Interviewer: The target is a type II secretory pathway component from the Stutzerimonas stutzeri subgroup: MTAAVERQAPATLHLQAIFRGAQSARAVLNGQSLRVGDTLADARVLAINTNSVLIERDGQQQTLRLVAPIITPSQVRP

The starting nanobody is: QVQLQESGGGLVQAGGSLRLSCAASGSIDRIVAAGWYRQAPGKQREFVAISLDVGTLYAGSVKGRFTISRDNAKNTVYLQMNSLEPEDTAVYYCNVFANDSLYWGQGTQVTVSA

This is the structural model for those sequences.
Amino acid sequence: MTAAVERQAPATLHLQAIFRGAQSARAVLNGQSLRVGDTLADARVLAINTNSVLIERDGQQQTLRLVAPIITPSQVRP
Amino acid sequence: QVQLQESGGGLVQAGGSLRLSCAASGSIDRIVAAGWYRQAPGKQREFVAISLDVGTLYAGSVKGRFTISRDNAKNTVYLQMNSLEPEDTAVYYCNVFANDSLYWGQGTQVTVSA
Repeated sequence: MTAAVERQAPATLHLQAIFRGAQSARAVLNGQSLRVGDTLADARVLAINTNSVLIERDGQQQTLRLVAPIITPSQVRP
Repeated sequence: QVQLQESGGGLVQAGGSLRLSCAASGSIDRIVAAGWYRQAPGKQREFVAISLDVGTLYAGSVKGRFTISRDNAKNTVYLQMNSLEPEDTAVYYCNVFANDSLYWGQGTQVTVSA
């Protein structure tokens, strides 16, 4: 009856944006706007910092960093 | 370049108290979150307490016996442990979320004898 054998690793979470209000911050993870204390995909948001978010999932803490839209012009040279 | 050093562990009889300290050294902008975890022999590491900007959280097993605090001027995190029980025996680890990174200490042993 258990589905544990068919269970894949937990979905990868991507931190896409951080928005700061006067009294609170919000983080966009996988397209969802979350506050400290909110849960997505078995992960709970513990803290929102300048460019990163601390989450807890399965009893483990993990830091997610902003995925910057990096343009790497050094790889395309005139 | 950030190092955490726990101290204050040791051997104590059941019913006793210990205060753990976790001093953070190095280049730290601001401690955004700080916490304590513990790991007993043969068991998985478990959450004990965390200090967040919005408040504190504790594991149910330490209900009202443990108090997390911090002194931001000294970049130091504390865990006051009262009414200790043999089941509290473990290596206690602090962690600190700062510089957009999570740092862990090396751990300090707490042993509670019956």

Which site are we discussing?

Designer: Mainly the target's strands and loops from Val36 to Arg65. The starting design has no reliable pose. Structures and binding changes alike come from a computational model, not from measurement. Numbering is sequential along each chain.

Interviewer: The first step changes CDR3: Phe97 to Ile, Asp100 to Glu and Ser101 to Asp. Can this variant out-bind the start?

Designer: No, it is predicted to fall short. Neither has a dependable pose, so contacts cannot explain why.

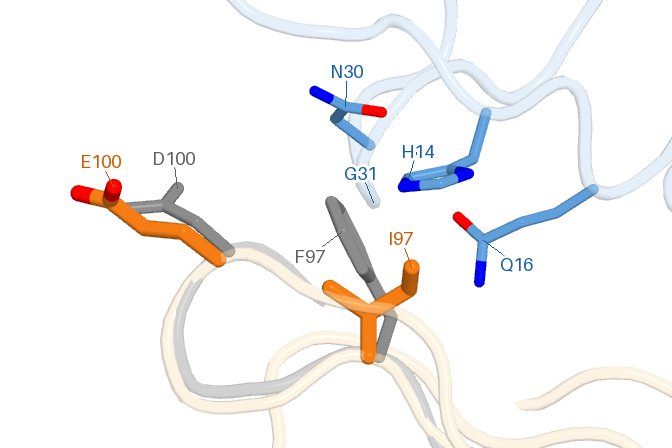
Phe97 to Ile and Asp100 to Glu, with the old binder laid onto the new pose near target His14 and Gln16 (old side chains gray, new orange, target blue). The close-ups each come from a single predicted structure, whose polar contacts are dashed; only those that persist from model to model count as bonds in the text.

Interviewer: I need something at least as good as the start. Does Val32 to Trp in CDR1, with Leu52 to Ile in CDR2, clear that bar?

Designer: Yes, by far in the prediction, and it becomes the working design. A credible pose appears: Trp32 packs against and hydrogen-bonds to target Asn49, while Ile52 rests on target Val36 and Leu46. Tryptophan offers a broad ring and a donor, and isoleucine suits hydrophobic neighbors, though this step cannot divide the credit.

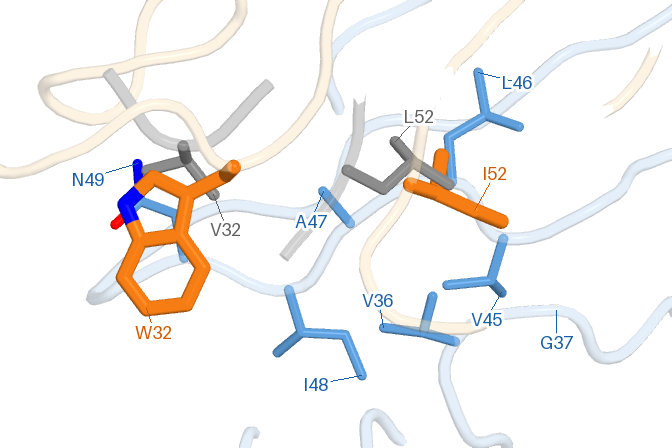
Val32 to Trp and Leu52 to Ile beside target Val36, Leu46 and Asn49.

Interviewer: Rate Val54 to Thr, Phe97 to Tyr and Ala98 to Thr for affinity.

Designer: Strongly negative, the model says, with no reliable pose. Binder Val54 had packed on target Val36, and Phe97 on a patch including Ala47, Leu54 and Thr63; Ala98 only grazed target Asn49. Each substitution adds a hydroxyl, which may be costly to bury.

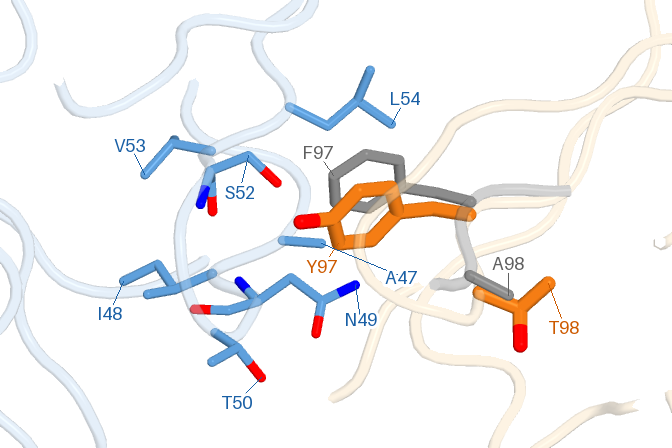
Phe97 to Tyr and Ala98 to Thr, laid onto the earlier pose near target Ala47, Asn49 and Leu54.

Interviewer: Can Ile50 to Lys, in CDR2, beat the working design?

Designer: Yes, it is predicted to, and it carries forward. Lysine keeps isoleucine's packing on target Leu46 and adds a salt bridge to Glu56, probably because its long chain ends in a positive charge. Packing on target Gln61 passes from binder Tyr37 to Leu102.

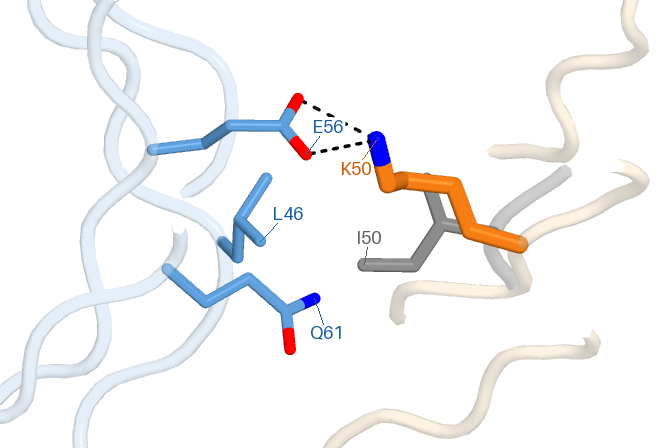
Ile50 to Lys beside target Leu46, Glu56 and Gln61.

Interviewer: Does Leu102 to Phe, in CDR3, at least match that?

Designer: No, predicted binding falls far short. Both side chains pack on target Leu54 and Gln61, but binder Asn95 loses its hydrogen bond to Gln61. The bulkier ring may disturb that corner.

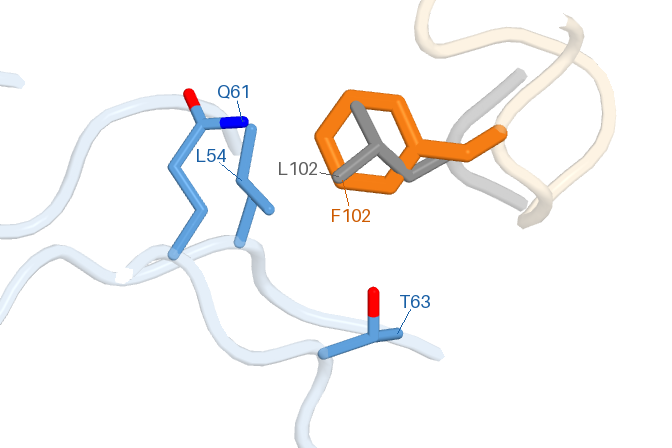
Leu102 to Phe beside target Leu54, Gln61 and Thr63.

Interviewer: How would you rate Asn95 to Pro with Asn99 to His?

Designer: Very negative in the prediction, and the pose becomes uncertain. Asn99 only brushed target Asn49, whereas Asn95 bonded to target Gln61. Proline cannot replace that bond and may distort the base of CDR3.

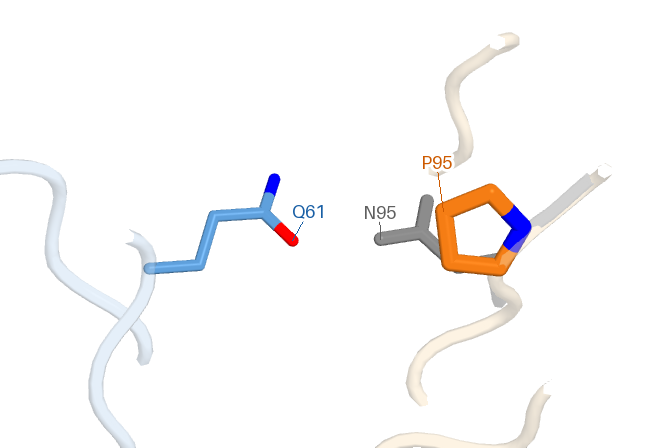
Asn95 to Pro, laid onto the earlier pose near target Gln61.

Interviewer: Can Asp53 to Thr with Asp100 to Glu out-bind the working design?

Designer: No, it is modelled as far weaker. Binder position 53 skims target Val36 either way. Glu100 keeps aspartate's hydrogen bonds to the target's Thr50–Ser52 backbone, Ser52 side chain and Arg65, losing only packing on Ser52. The contacts hardly explain so large a drop.

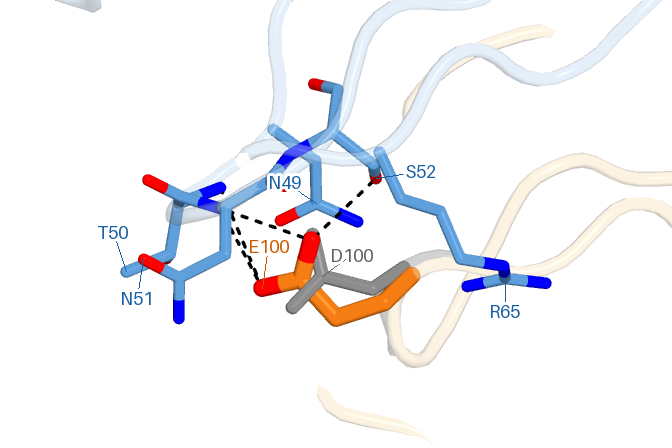
Asp100 to Glu beside target Asn49 through Ser52 and Arg65.

Interviewer: Do Trp32 to Glu, Asp100 to Thr and Ser101 to Asp together clear the bar?

Designer: No, they are predicted to miss badly, leaving no trustworthy pose. Trp32 had packed on target Arg20 and Asn49, and Asp100 had gripped the target loop, while Ser101 barely reached target Arg65. Replacing two well-connected residues probably costs too much.

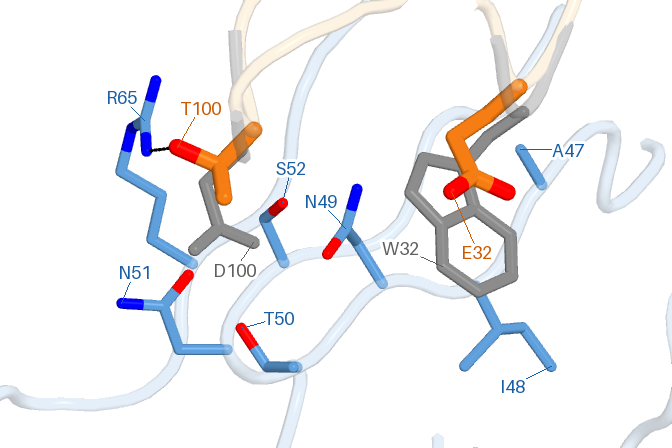
Trp32 to Glu and Asp100 to Thr near target Asn49 through Ser52.

Interviewer: Positive, negative or null for Ala33 to Leu, Ala34 to Gly and Ser101 to Asp?

Designer: Positive, the model says, so all three join the working design. In CDR1, Leu33 packs on target Leu46 and Leu54, which alanine scarcely reached; position 34 makes no steady contact either way. Asp101 forms a salt bridge with target Arg65. Binder Asp29 gains a hydrogen bond to target Asn49, while Leu102 leaves Gln61. Both fuller packing and charge pairing could contribute.

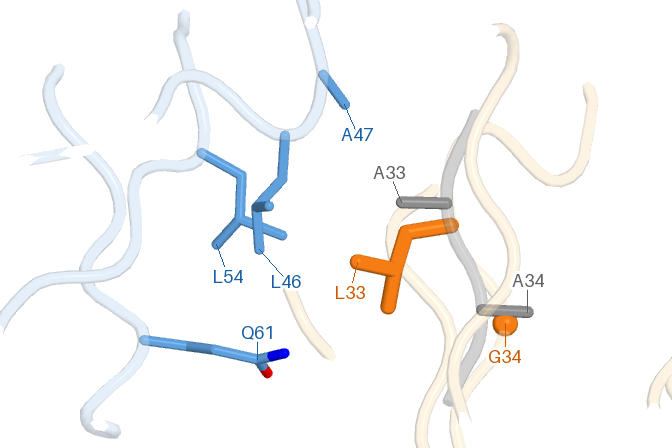
Ala33 to Leu and Ala34 to Gly near target Leu46, Ala47 and Leu54.

Interviewer: Can Asp29 to Leu, Lys50 to Arg and Asp100 to Ser improve on that?

Designer: No, predicted binding is far worse, without a reliable pose. The old residues held target Asn49, Glu56 and the Thr50–Ser52 backbone, respectively. Arginine keeps the charge, but leucine's side chain cannot hydrogen-bond and serine is short. Blame cannot be assigned here.

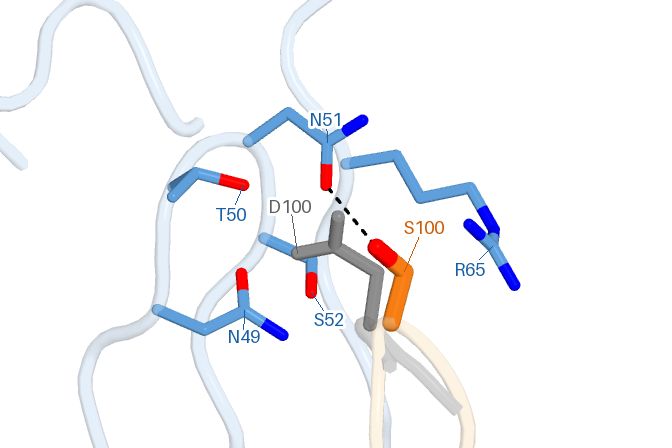
Asp100 to Ser near target Asn49 through Ser52 and Arg65.

Interviewer: Does Trp32 to Val alone hold the working design's level?

Designer: No, it is predicted to fall far below. Valine packs on target Ala47 instead of packing on and bonding to Asn49, and binder Asp29 loses its Asn49 bond too. This isolates tryptophan's value: a small hydrocarbon apparently cannot replace it.

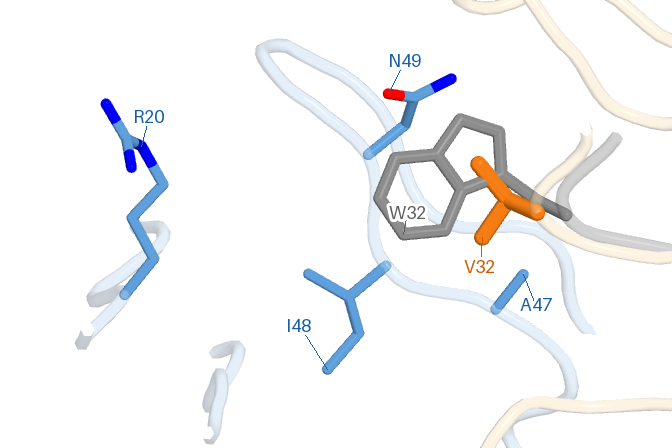
Trp32 to Val beside target Ala47, Ile48 and Asn49.

Interviewer: Rate Trp32 to Asn with Asp101 to Ser.

Designer: Negative, by prediction. Asn32 keeps the hydrogen bond to target Asn49 but not the packing, and binder Asp29 lets go of Asn49. Ser101 gives up the salt bridge to target Arg65. Either substitution could be responsible.

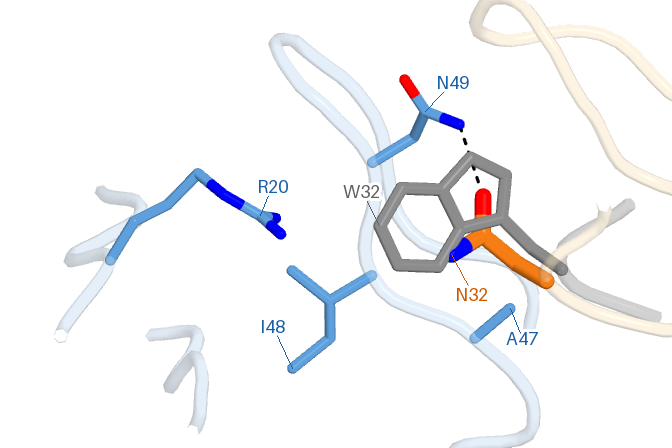
Trp32 to Asn beside target Arg20 and Asn49.

Interviewer: Can Asn95 to Ser with Asp100 to Ser come out ahead?

Designer: No, the model puts it far behind. Ser95 no longer reaches target Gln61. Ser100 bonds to target Asn51, Ser52 and Arg65 but loses aspartate's hold on the loop backbone, and binder Trp32 loses its Asn49 bond. Both serines may simply be too short.

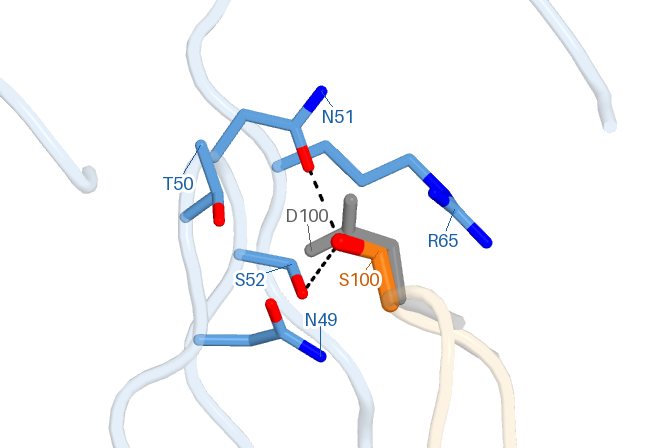
Asp100 to Ser beside target Thr50, Asn51 and Ser52.

Interviewer: Is Trp32 to Tyr with Ile52 to Leu at least as good as the working design?

Designer: No, it is predicted to be weaker. Tyr32 keeps both interactions with target Asn49 and adds packing on Ile48, yet binder Asp29 loses its bond. Leu52 keeps target Leu46 but misses Val36, suggesting that branching matters even between isomers.

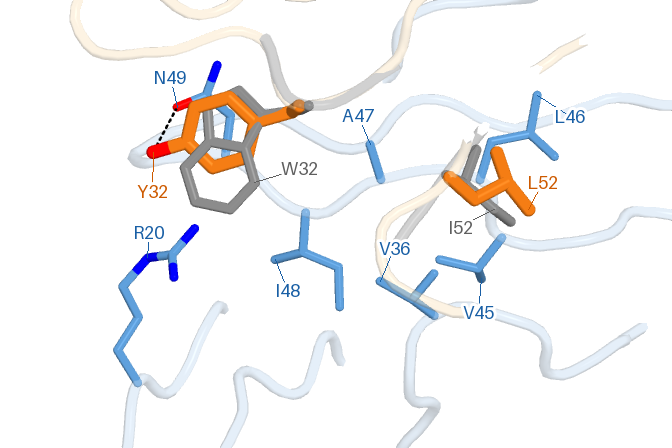
Trp32 to Tyr and Ile52 to Leu near target Val36, Leu46 and Asn49.

Interviewer: What is your rating for Asp100 to Ser by itself?

Designer: Strongly negative for predicted affinity. Serine bonds to target Asn49, Asn51, Ser52 and Arg65, but the packing and the bonds to the Thr50–Ser52 backbone vanish, as does Trp32's bond to Asn49. Aspartate's carboxylate probably fits the loop's backbone amides as a lone hydroxyl cannot.

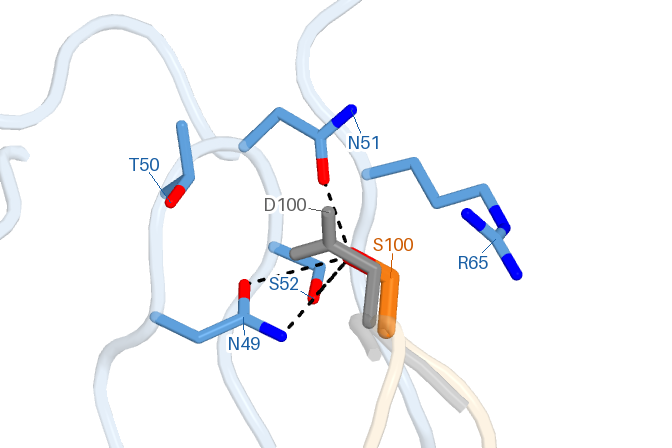
Asp100 to Ser beside target Asn49 through Ser52 and Arg65.

Interviewer: Can Phe97 to Trp with Asp100 to Tyr out-bind the working design?

Designer: No, it is expected to bind far more weakly. Trp97 adds packing on target Ser52 and Val53 and a bond to Thr63. Tyr100 bonds to target Thr50 but abandons the loop backbone. Binder Trp32, Ile52 and Leu102 also lose contacts, so the larger rings may shift the whole fit.

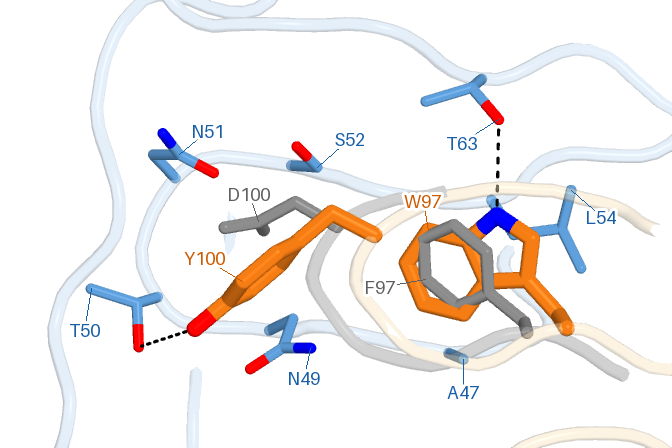
Phe97 to Trp and Asp100 to Tyr near target Thr50, Leu54 and Thr63.

Interviewer: Does Trp32 to Asn with Leu33 to Ala meet the bar?

Designer: No, it falls far short in the model. Asn32 keeps only the hydrogen bond to target Asn49, and Ala33 hardly reaches target Leu46 and Leu54. Binder Lys50 trades its Glu56 salt bridge for a bond to Gln61. Shrinking both residues likely leaves CDR1 underpacked.

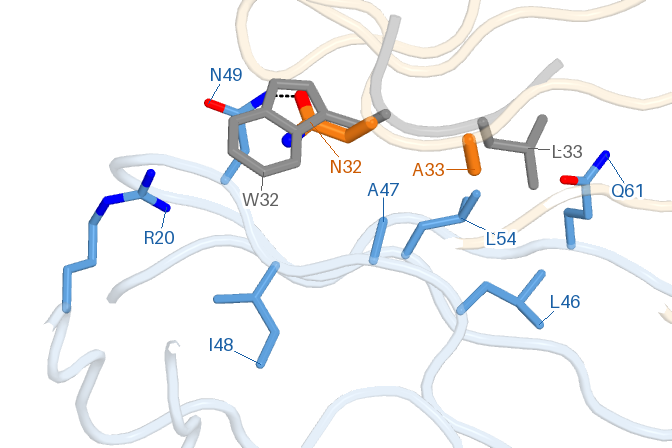
Trp32 to Asn and Leu33 to Ala near target Leu46, Asn49 and Leu54.

Interviewer: Rate Trp32 to Gln with Leu33 to Thr.

Designer: Heavily negative, as computed. Gln32 retains target Asn49, adding packing on Ala47 and a bond to Ile48's backbone. But Thr33 misses target Leu54, binder Ile52 leaves Val36, and Asp29 releases Asn49. The new contacts apparently cannot offset those losses.

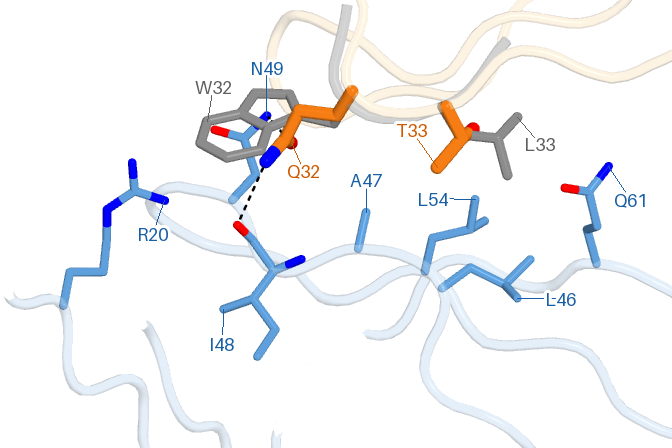
Trp32 to Gln and Leu33 to Thr near target Ile48, Asn49 and Leu54.

Interviewer: Can Asn95 to Phe with Phe97 to Met do better than the working design?

Designer: No, it is predicted to do far worse, with no dependable pose. Phenylalanine cannot reproduce Asn95's hydrogen bond to target Gln61, and flexible methionine may cover the target's Ala47 and Leu54 less well than a ring.

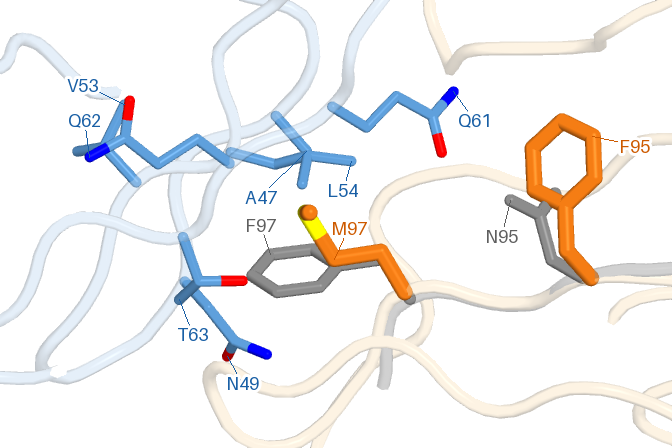
Asn95 to Phe and Phe97 to Met, laid onto the earlier pose near target Leu54, Gln61 and Thr63.

Interviewer: Which design is best overall?

Designer: The one carrying Trp32, Leu33, Gly34, Lys50, Ile52 and Asp101, with a confident interface and far better predicted binding than the start: QVQLQESGGGLVQAGGSLRLSCAASGSIDRIWLGGWYRQAPGKQREFVAKSIDVGTLYAGSVKGRFTISRDNAKNTVYLQMNSLEPEDTAVYYCNVFANDDLYWGQGTQVTVSA

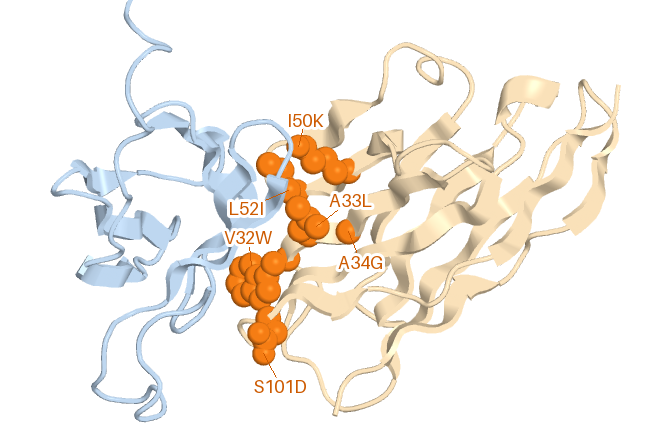
The final complex, with the target pale blue, the binder pale orange and side chains that differ from the start as orange spheres.

Interviewer: What does this target want from a binder?

Designer: The predictions favor hydrophobic cover for target Val36, Leu46, Ala47 and Leu54, supplied by binder Leu33, Ile52, Val54, Phe97 and Leu102. Around it they favor matched polar partners: binder Trp32 and Asp29 for target Asn49, Asn95 and framework Tyr37 for Gln61, Lys50 for Glu56, Asp101 for Arg65, and Asp100 for the Thr50–Ser52 backbone.

Single substitutions give the firmest evidence, supporting binder Trp32, Lys50, Asp100 and Leu102. They argue against a small hydrocarbon at 32, serine at 100 and a bulky ring at 102. Combined substitutions suggest, less certainly, leaving Asn95 and Phe97 alone and avoiding smaller or more polar residues over the hydrophobic patch.